The target is an HPt domain-containing protein from Rhodobacterales, possibly a single domain of it: MFDLTNDTMTSIRAFMATHSEAVQNAAYLLGGQPALRKAQSLLDEIASALVLTRHLTAQLLNLHALLSLQNAHCDDTIEAACFANLDPASPIVEEICVLCDELECELLKLEDTELSTALSFRLAA

The starting binder is a 122-residue nanobody (VHH): QLQLVESGGGLVQAGGSLRLSCTASGFAYLMGWFRQGPGKEREFVASINYTGSRIYYADSVKGRFTISRDNAKNTLYLQMNSLKSEDTAVYYCATAKSSYGGATRPGGMSYWGKGTRVTVSS

A model of the two together, with the target as the first chain:
């Protein structure tokens, strides 16, 4: 039953490839050079991934948390400092939110994984 | 400061329908409806993320209520059909600052409207 494993990674791998520039731009705007480097590492690693590892799971969840603006409203974070430089009414903030929602949909499709379970809990909690 | 203004409340016969609206003064990420009945605690009704790809309903309203949003107008809607006397409440529009805002809990919301009253008569 090898097709289920390939189908699982195929969709998220294709999503990340399609949106690689948007992911990098959003990561830089929301978390600066450190977040950009993490996004680039994730993009490189997922491009060749055969299975969803614990490491990739953490990277994807961290990307989603960044795009969700979770830390942008927390005092004394680099994310808050970065977000303060953005106009909240700017089209770029809407684009980030759309990107987040689309990534979220792809991650929830990874049924019966630690990733989708953790994400569902964070979204409901 | 984000401002939320609800409208569309009123008096309606049981089995009837109402449509509530909530206009936000600016960008709102996660949006939802809550209600508080006479002598009751405020309870979750429905919530929707920015694109509408993730929607939650309270069990008591599933199949009867439909949440939707028009992002071009910064407006949230609640279509309420097959109304029952237990739906009588003040309905509140609410938003969270992020998609992790506890989509189904009042404590996860950052901004609240003043509410619109819905009365369902038998």
């Amino acid at each position: 039953m090898f097709d289920l494993t390939n189908d699982t990674m195929t969709s998220i791998r294709a999503f990340m490839a399609t949106h690689s520039e948007a992911v990098q731009n959003a990561a830089y705007l929301l978390g600066g050079q450190p977040a950009l480097r993490k996004a680039q590492s994730l993009l490189d690693e997922i491009a060749s991934a055969l299975v969803l590892t614990r490491h990739l799971t953490a990277q994807l969840l961290n990307l989603h948390a960044l795009l969700s603006l979770q830390n942008a409203h927390c005092d004394d974070t680099i994310e808050a400092a970065c977000f303060a430089n953005l106009d909240p009414a700017s089209p770029i903030v809407e684009e980030i939110c759309v990107l987040c929602d689309e990534l979220e949909c792809e991650l929830l499709k990874l049924e019966d994984t630690e990733l989708s379970t953790a994400l569902s809990f964070r979204l409901a909690a | 400061q984000l401002q939320l203004v609800e409208s569309g409340g009123g008096l309606v016969q049981a089995g009837g329908s109402l449509r509530l609206s909530c206009t936000a003064s600016g960008f709102a990420y996660l949006m939802g409806w809550f209600r508080q009945g006479p002598g009751k605690e405020r309870e979750f009704v429905a919530s929707i993320n920015y694109t509408g790809s993730r929607i939650y309903y309270a069990d008591s309203v599933k199949g009867r209520f439909t949440i939707s949003r028009d992002n071009a107008k910064n407006t949230l809607y609640l279509q309420m059909n097959s109304l029952k006397s237990e739906d009588t409440a003040v309905y509140y529009c609410a938003t969270a600052k992020s998609s992790y805002g506890g989509a189904t809990r009042p404590g996860g919301m950052s901004y609240w409207g003043k509410g619109t009253r819905v009365t369902v008569s038998s």

The site is mostly helical. Target Val93, Cys97 and Val98 form a nonpolar patch among the acidic Glu94, Asp101 and Glu104, while the target's His64–His73 stretch and C-terminal residues complete the surface. Numbering is sequential along each chain and follows no antibody scheme. All structures and effects on binding are computed rather than measured. Each mutant is built on and compared with the running best, initially the starting binder.

## Mutant 1: Y56L+Y100W

Y56L+Y100W is a better predicted binder, and both changes are carried forward. Binder Tyr100 hydrogen-bonds to target His64 and lies against Ala65, Ser68, Gln70, Arg122 and Leu123; Trp100 retains only Ala65, Gln70 and Arg122. Binder position 56 grazes target Leu123 before and after. The broad indole may suit this surface, but the shorter list of contacts does not explain the gain, and neither change can be credited alone.

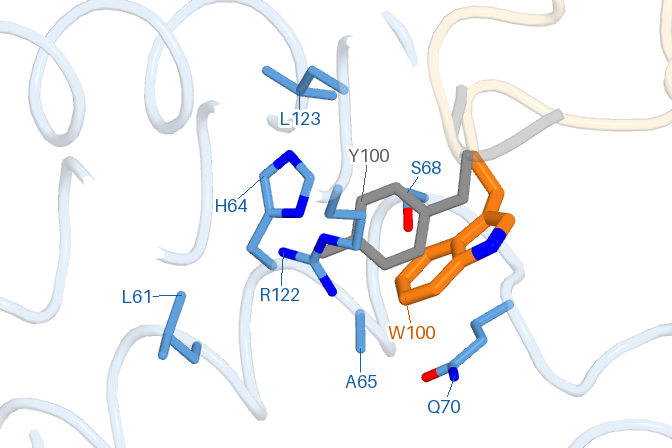
Y100W near target His64, Ala65, Gln70 and Arg122, with the old side chain gray, the new one orange and target residues blue. Each close-up shows one of several predicted models, with close polar atoms joined by dashes; the discussion ignores those that don't recur across predictions.

## Mutant 2: F27M+T51Y

With F27M+T51Y, predicted affinity falls sharply, and no reliable complex emerges. In the running best, binder Phe27 covers target Val93 and Cys97, while binder Thr51 touches target Val98 and hydrogen-bonds to Asp101 through both side chain and backbone. Methionine gives up a flat ring, and tyrosine may be too large for the threonine's place; either could be responsible.

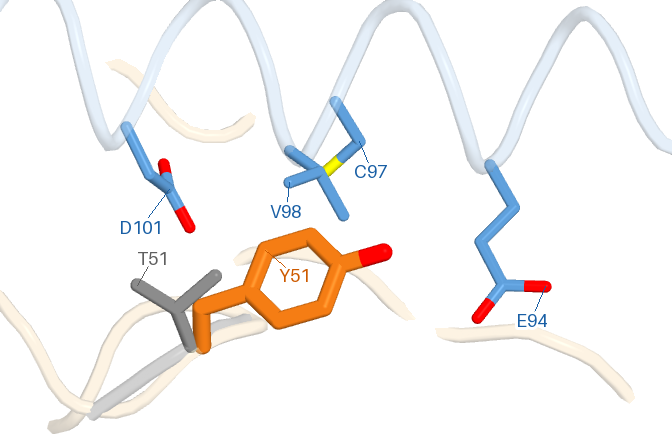
T51Y, overlaid on the earlier design's pose, beside target Glu94, Val98 and Asp101.

## Mutant 3: S99K+W100E

S99K+W100E brings a large predicted loss, leaving the binder's placement uncertain. Binder Ser99 had rested against target Ser68, their backbones hydrogen-bonded. A long lysine may not fit so close an approach, while glutamate puts a charge where the indole covered target Ala65, Gln70 and Arg122.

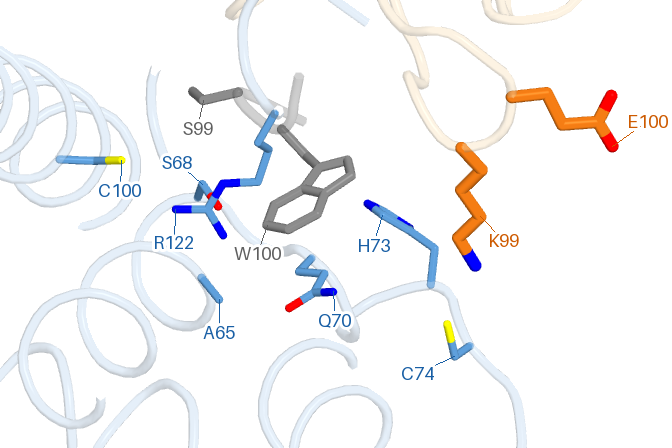
S99K+W100E, superimposed on the earlier design's pose, with target Ala65, Ser68, Gln70 and Arg122.

## Mutant 4: S99A

S99A alone is predicted to impair binding severely, and gives no dependable bound structure. The hydrogen bond from binder Ser99 to target Ser68 uses the backbone, which alanine also has, so that bond does not readily explain the result. The serine hydroxyl may help with packing or hold the binder's loop in shape.

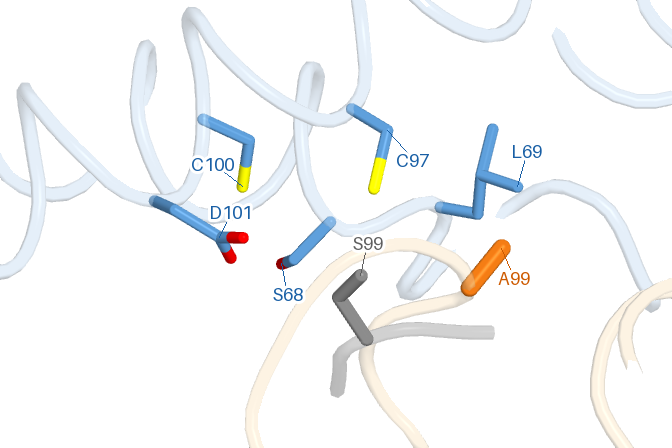
S99A beside target Ser68, Leu69, Cys97 and Asp101.

## Mutant 5: L56F+G102D

L56F+G102D is a far poorer predicted binder that cannot be placed with confidence. Both original residues are peripheral: binder Leu56 brushes target Leu123, and binder Gly102 skims target Arg122, Leu123 and Ala125. Added bulk may crowd the target's C-terminus, or the loop may need glycine's flexibility.

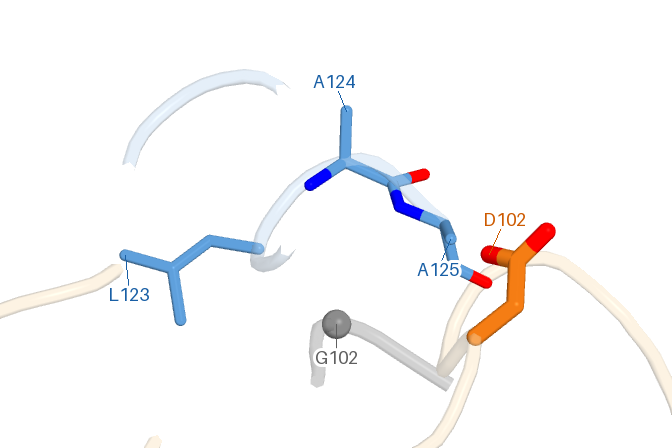
G102D, laid over the earlier design's pose, near target Leu123, Ala124 and Ala125.

## Mutant 6: R54F+A103N

Predicted affinity drops steeply for R54F+A103N, and its binding mode is unresolved. Binder Arg54 had formed a salt bridge with target Glu104 and leaned on Leu123. Phenylalanine cannot replace that charge pairing, although the asparagine, where binder Ala103 only brushed target Ala125, may also contribute.

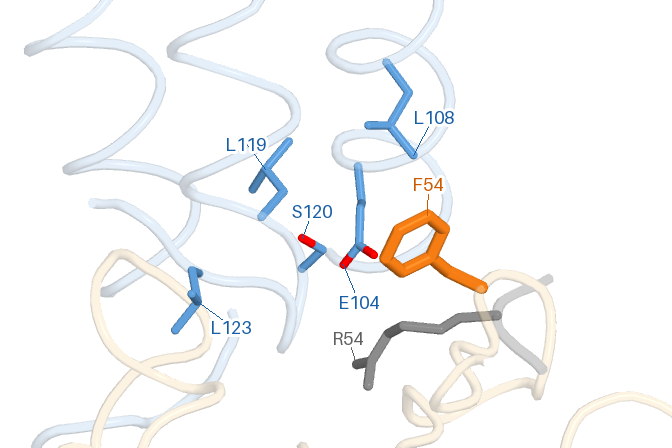
R54F among target Glu104, Leu108 and Leu123.

## Mutant 7: Y29S

Y29S gives a large predicted gain and becomes the running best. Binder Tyr29 lay against target Leu69, whereas Ser29 scarcely reaches target Cys97. Elsewhere, the backbone of binder Trp100 gains a hydrogen bond to target Arg122, and binder Thr104 trades a bond to the target's Ala124 backbone for packing against Ala125. Binder Arg54 loses its packing with target Glu104, though the salt bridge remains. Since serine itself touches so little, removing the ring probably lets the binder's long third loop (CDR3) settle better.

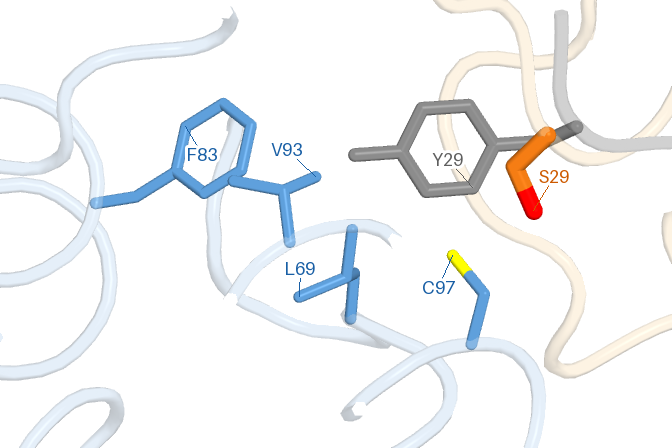
Y29S near target Leu69, Phe83, Val93 and Cys97.

## Mutant 8: S53A+W100L

S53A+W100L is a much poorer predicted binder than the new running best. Binder position 53 loses a faint contact with target Asp101. Leu100 keeps the tryptophan's packing partners and adds target Leu123, but the backbone bonds from binder positions 100 and 102 to target Arg122 disappear, as does the bond from binder Asn49 to target Asp101. These hydrogen bonds may matter more than the added contact.

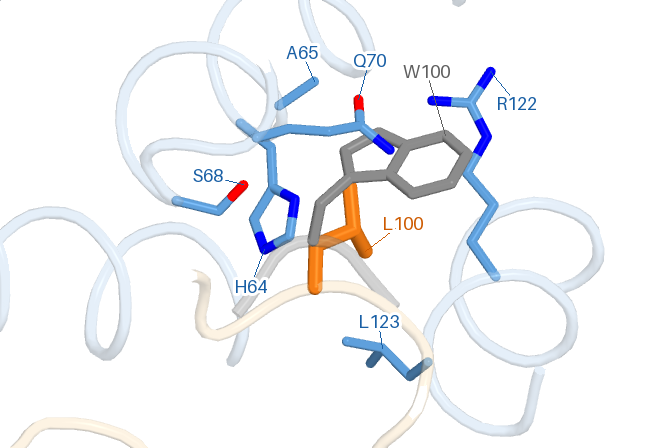
W100L against target Ala65, Gln70, Arg122 and Leu123.

## Mutant 9: K97F+W100L

A large predicted loss follows K97F+W100L, and the binder shifts on the target. Binder Phe97 touches target Leu69, Gln70 and His73, but lacks the backbone bond that Lys97 made to His73. Binder Leu100 moves to target His64, Glu104, Leu107 and Leu108. New bonds from binder Ser99 to target Glu104 apparently do not offset those lost from binder Asn49 and Tyr50 to target Asp101 and Glu94.

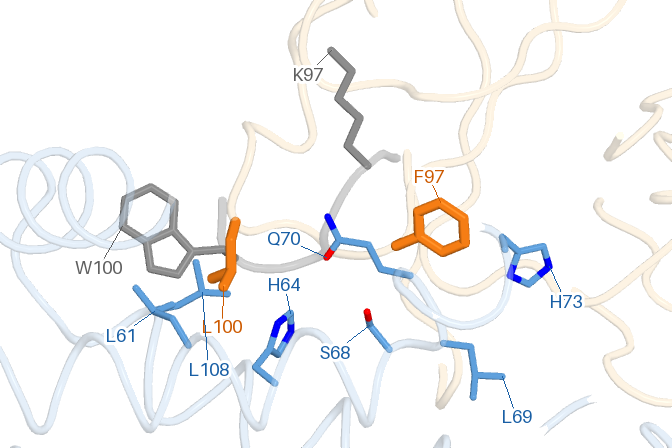
K97F+W100L, with the old binder laid onto the new pose, near target His64, Leu69, His73 and Leu108.

## Mutant 10: K97F

By itself, K97F is predicted to impair binding greatly. The ring finds ample company in target Leu69, Ala72, His73 and Phe83, yet the backbone bond to His73 is lost, along with those from binder Trp100 and Gly102 to target Arg122. Accommodating the ring seems to pull the loop out of register.

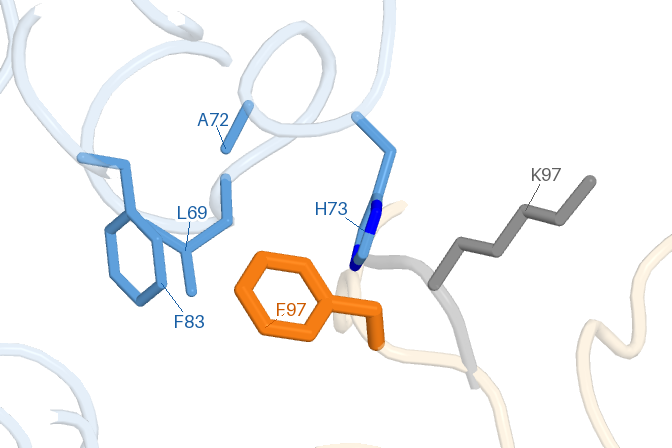
K97F among target Leu69, Ala72, His73 and Phe83.

## Mutant 11: W100L

W100L alone is a poorer predicted binder, though less markedly so than either double mutant containing it. Leucine still meets target Ala65, Gln70 and Arg122, but the backbone bonds rearrange: binder Gly101 bonds to target Arg122 in place of positions 100 and 102, and binder Gly102 turns to target Ala125. The larger indole may position the loop better. The comparison also suggests that S53A adds a cost in mutant 8.

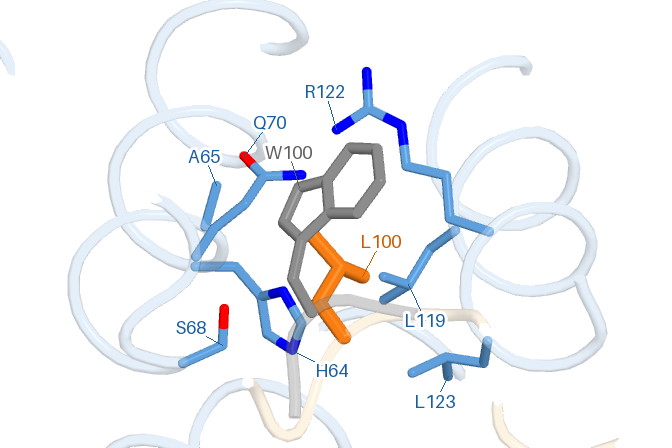
W100L with target Ala65, Gln70, Leu119 and Arg122.

## Mutant 12: G102V

Predicted affinity falls a long way with G102V. Binder Gly102 had paired its backbone with that of target Arg122, whereas valine merely grazes target Ala125. Binder Ser99 and Trp100 also lose their backbone bonds to target Ser68 and Arg122. A branched side chain probably prevents the conformation or close approach that glycine permits.

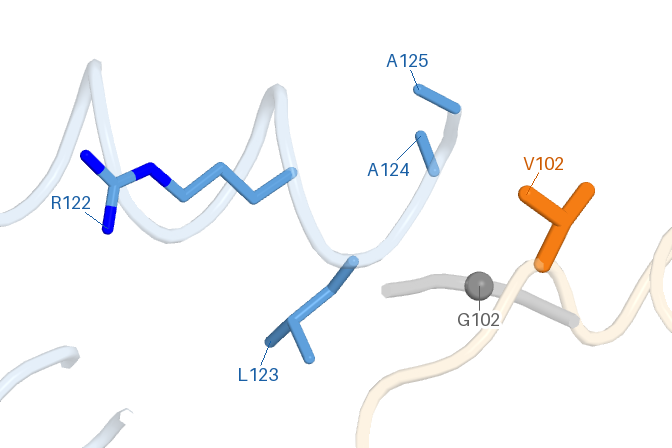
G102V beside target Arg122, Leu123, Ala124 and Ala125.

## Mutant 13: W100N

W100N results in a predicted loss. Asparagine hydrogen-bonds to target Gln70 and touches His64, Ser68 and Arg122, but no longer covers Ala65. Binder positions 100 and 102 again lose their backbone bonds to target Arg122. A polar and an aliphatic replacement thus share a defect, which points to the size and shape of tryptophan.

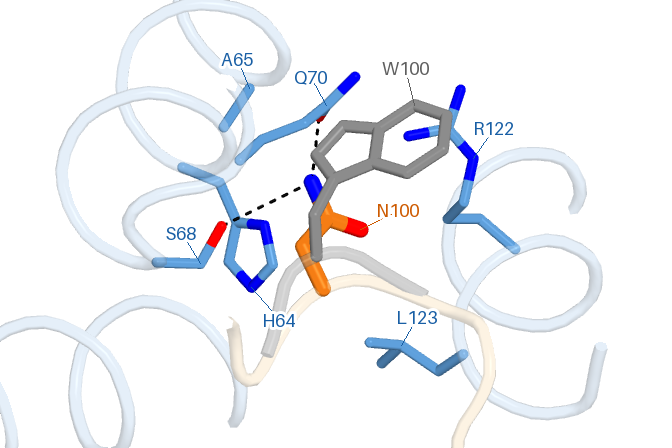
W100N near target His64, Ser68, Gln70 and Arg122.

## Mutant 14: N49K+S99N

N49K+S99N is predicted to impair binding heavily, and yields no trustworthy pose. Binder Asn49 had hydrogen-bonded to target Asp101, and binder Ser99 to the backbone of target Ser68. Lysine could complement the aspartate's charge but may be too long. Since S99A alone is already costly, losing the serine could also account for the result.

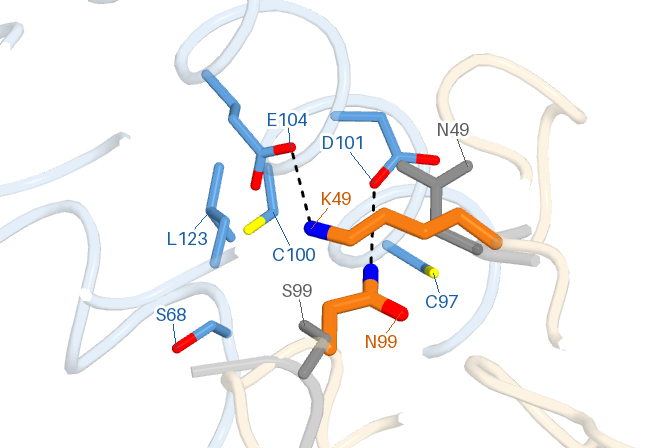
N49K+S99N with target Ser68, Asp101 and Glu104.

## Mutant 15: S29Y+G102A

S29Y+G102A is a far poorer predicted binder. The restored Tyr29 contacts target Cys97 and hydrogen-bonds to Asp101, while binder Asn49 loses its own bond to that aspartate. Binder Ala102 makes no lasting contact, and both backbone bonds to target Arg122 vanish. Reversing Y29S is expected to be costly, so the alanine's share is unknown.

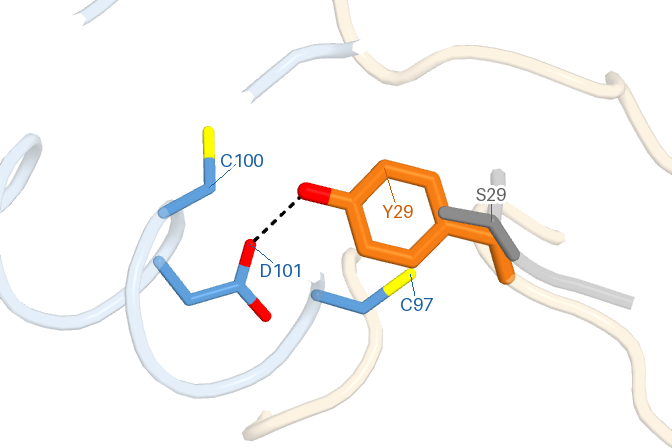
S29Y beside target Cys97, Cys100 and Asp101.

## Mutant 16: A103R

A103R produces a large predicted loss, with no well-defined complex. Binder Ala103 only skims target Ala125, so its contacts do not explain the size of the effect. A long, charged side chain may crowd the interface or disturb the loop.

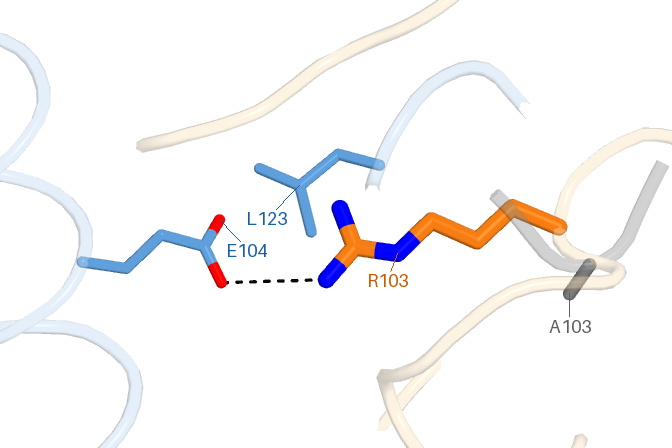
A103R near target Glu104 and Leu123.

## The preferred interface

The best design of the series is mutant 7, which carries Y29S+Y56L+Y100W and is a far better predicted binder than the start, with a confidently modelled interface.

Its sequence is: QLQLVESGGGLVQAGGSLRLSCTASGFASLMGWFRQGPGKEREFVASINYTGSRILYADSVKGRFTISRDNAKNTLYLQMNSLKSEDTAVYYCATAKSSWGGATRPGGMSYWGKGTRVTVSS

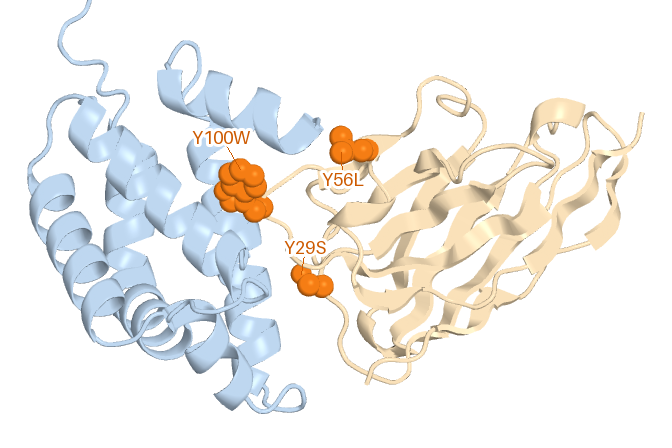
The whole final complex, with the target pale blue, the binder pale orange and side chains that differ from the start as orange spheres.

Along the target helix from Val93 to Glu104, the predictions favor aromatic cover combined with partners for the acidic residues. Binder Phe27 and Tyr50 cover target Val93, Cys97 and Val98. Binder Tyr50 also hydrogen-bonds to target Glu94, binder Asn49 and Thr51 bond to target Asp101, and binder Arg54 pairs with target Glu104. These preferences rest on modelled contacts and double mutants, as none of these positions is changed alone. At nearby binder position 29, a small serine is strongly favored over tyrosine.

Across the rest of the site, the predictions favor a CDR3 whose backbone can reach the target: binder Lys97 to target His73, binder Ser99 to target Ser68, and binder Trp100 and Gly102 to target Arg122, with binder Thr104 holding target Ala125. This arrangement fares best with lysine rather than phenylalanine at 97, serine at 99, a large aromatic at 100, glycine at 102 and a small residue at 103. The predictions argue against adding bulk at 102 or 103, removing the hydroxyl at 99, shrinking the side chain at 100, or gaining side-chain contacts at the expense of the loop's backbone hydrogen bonds.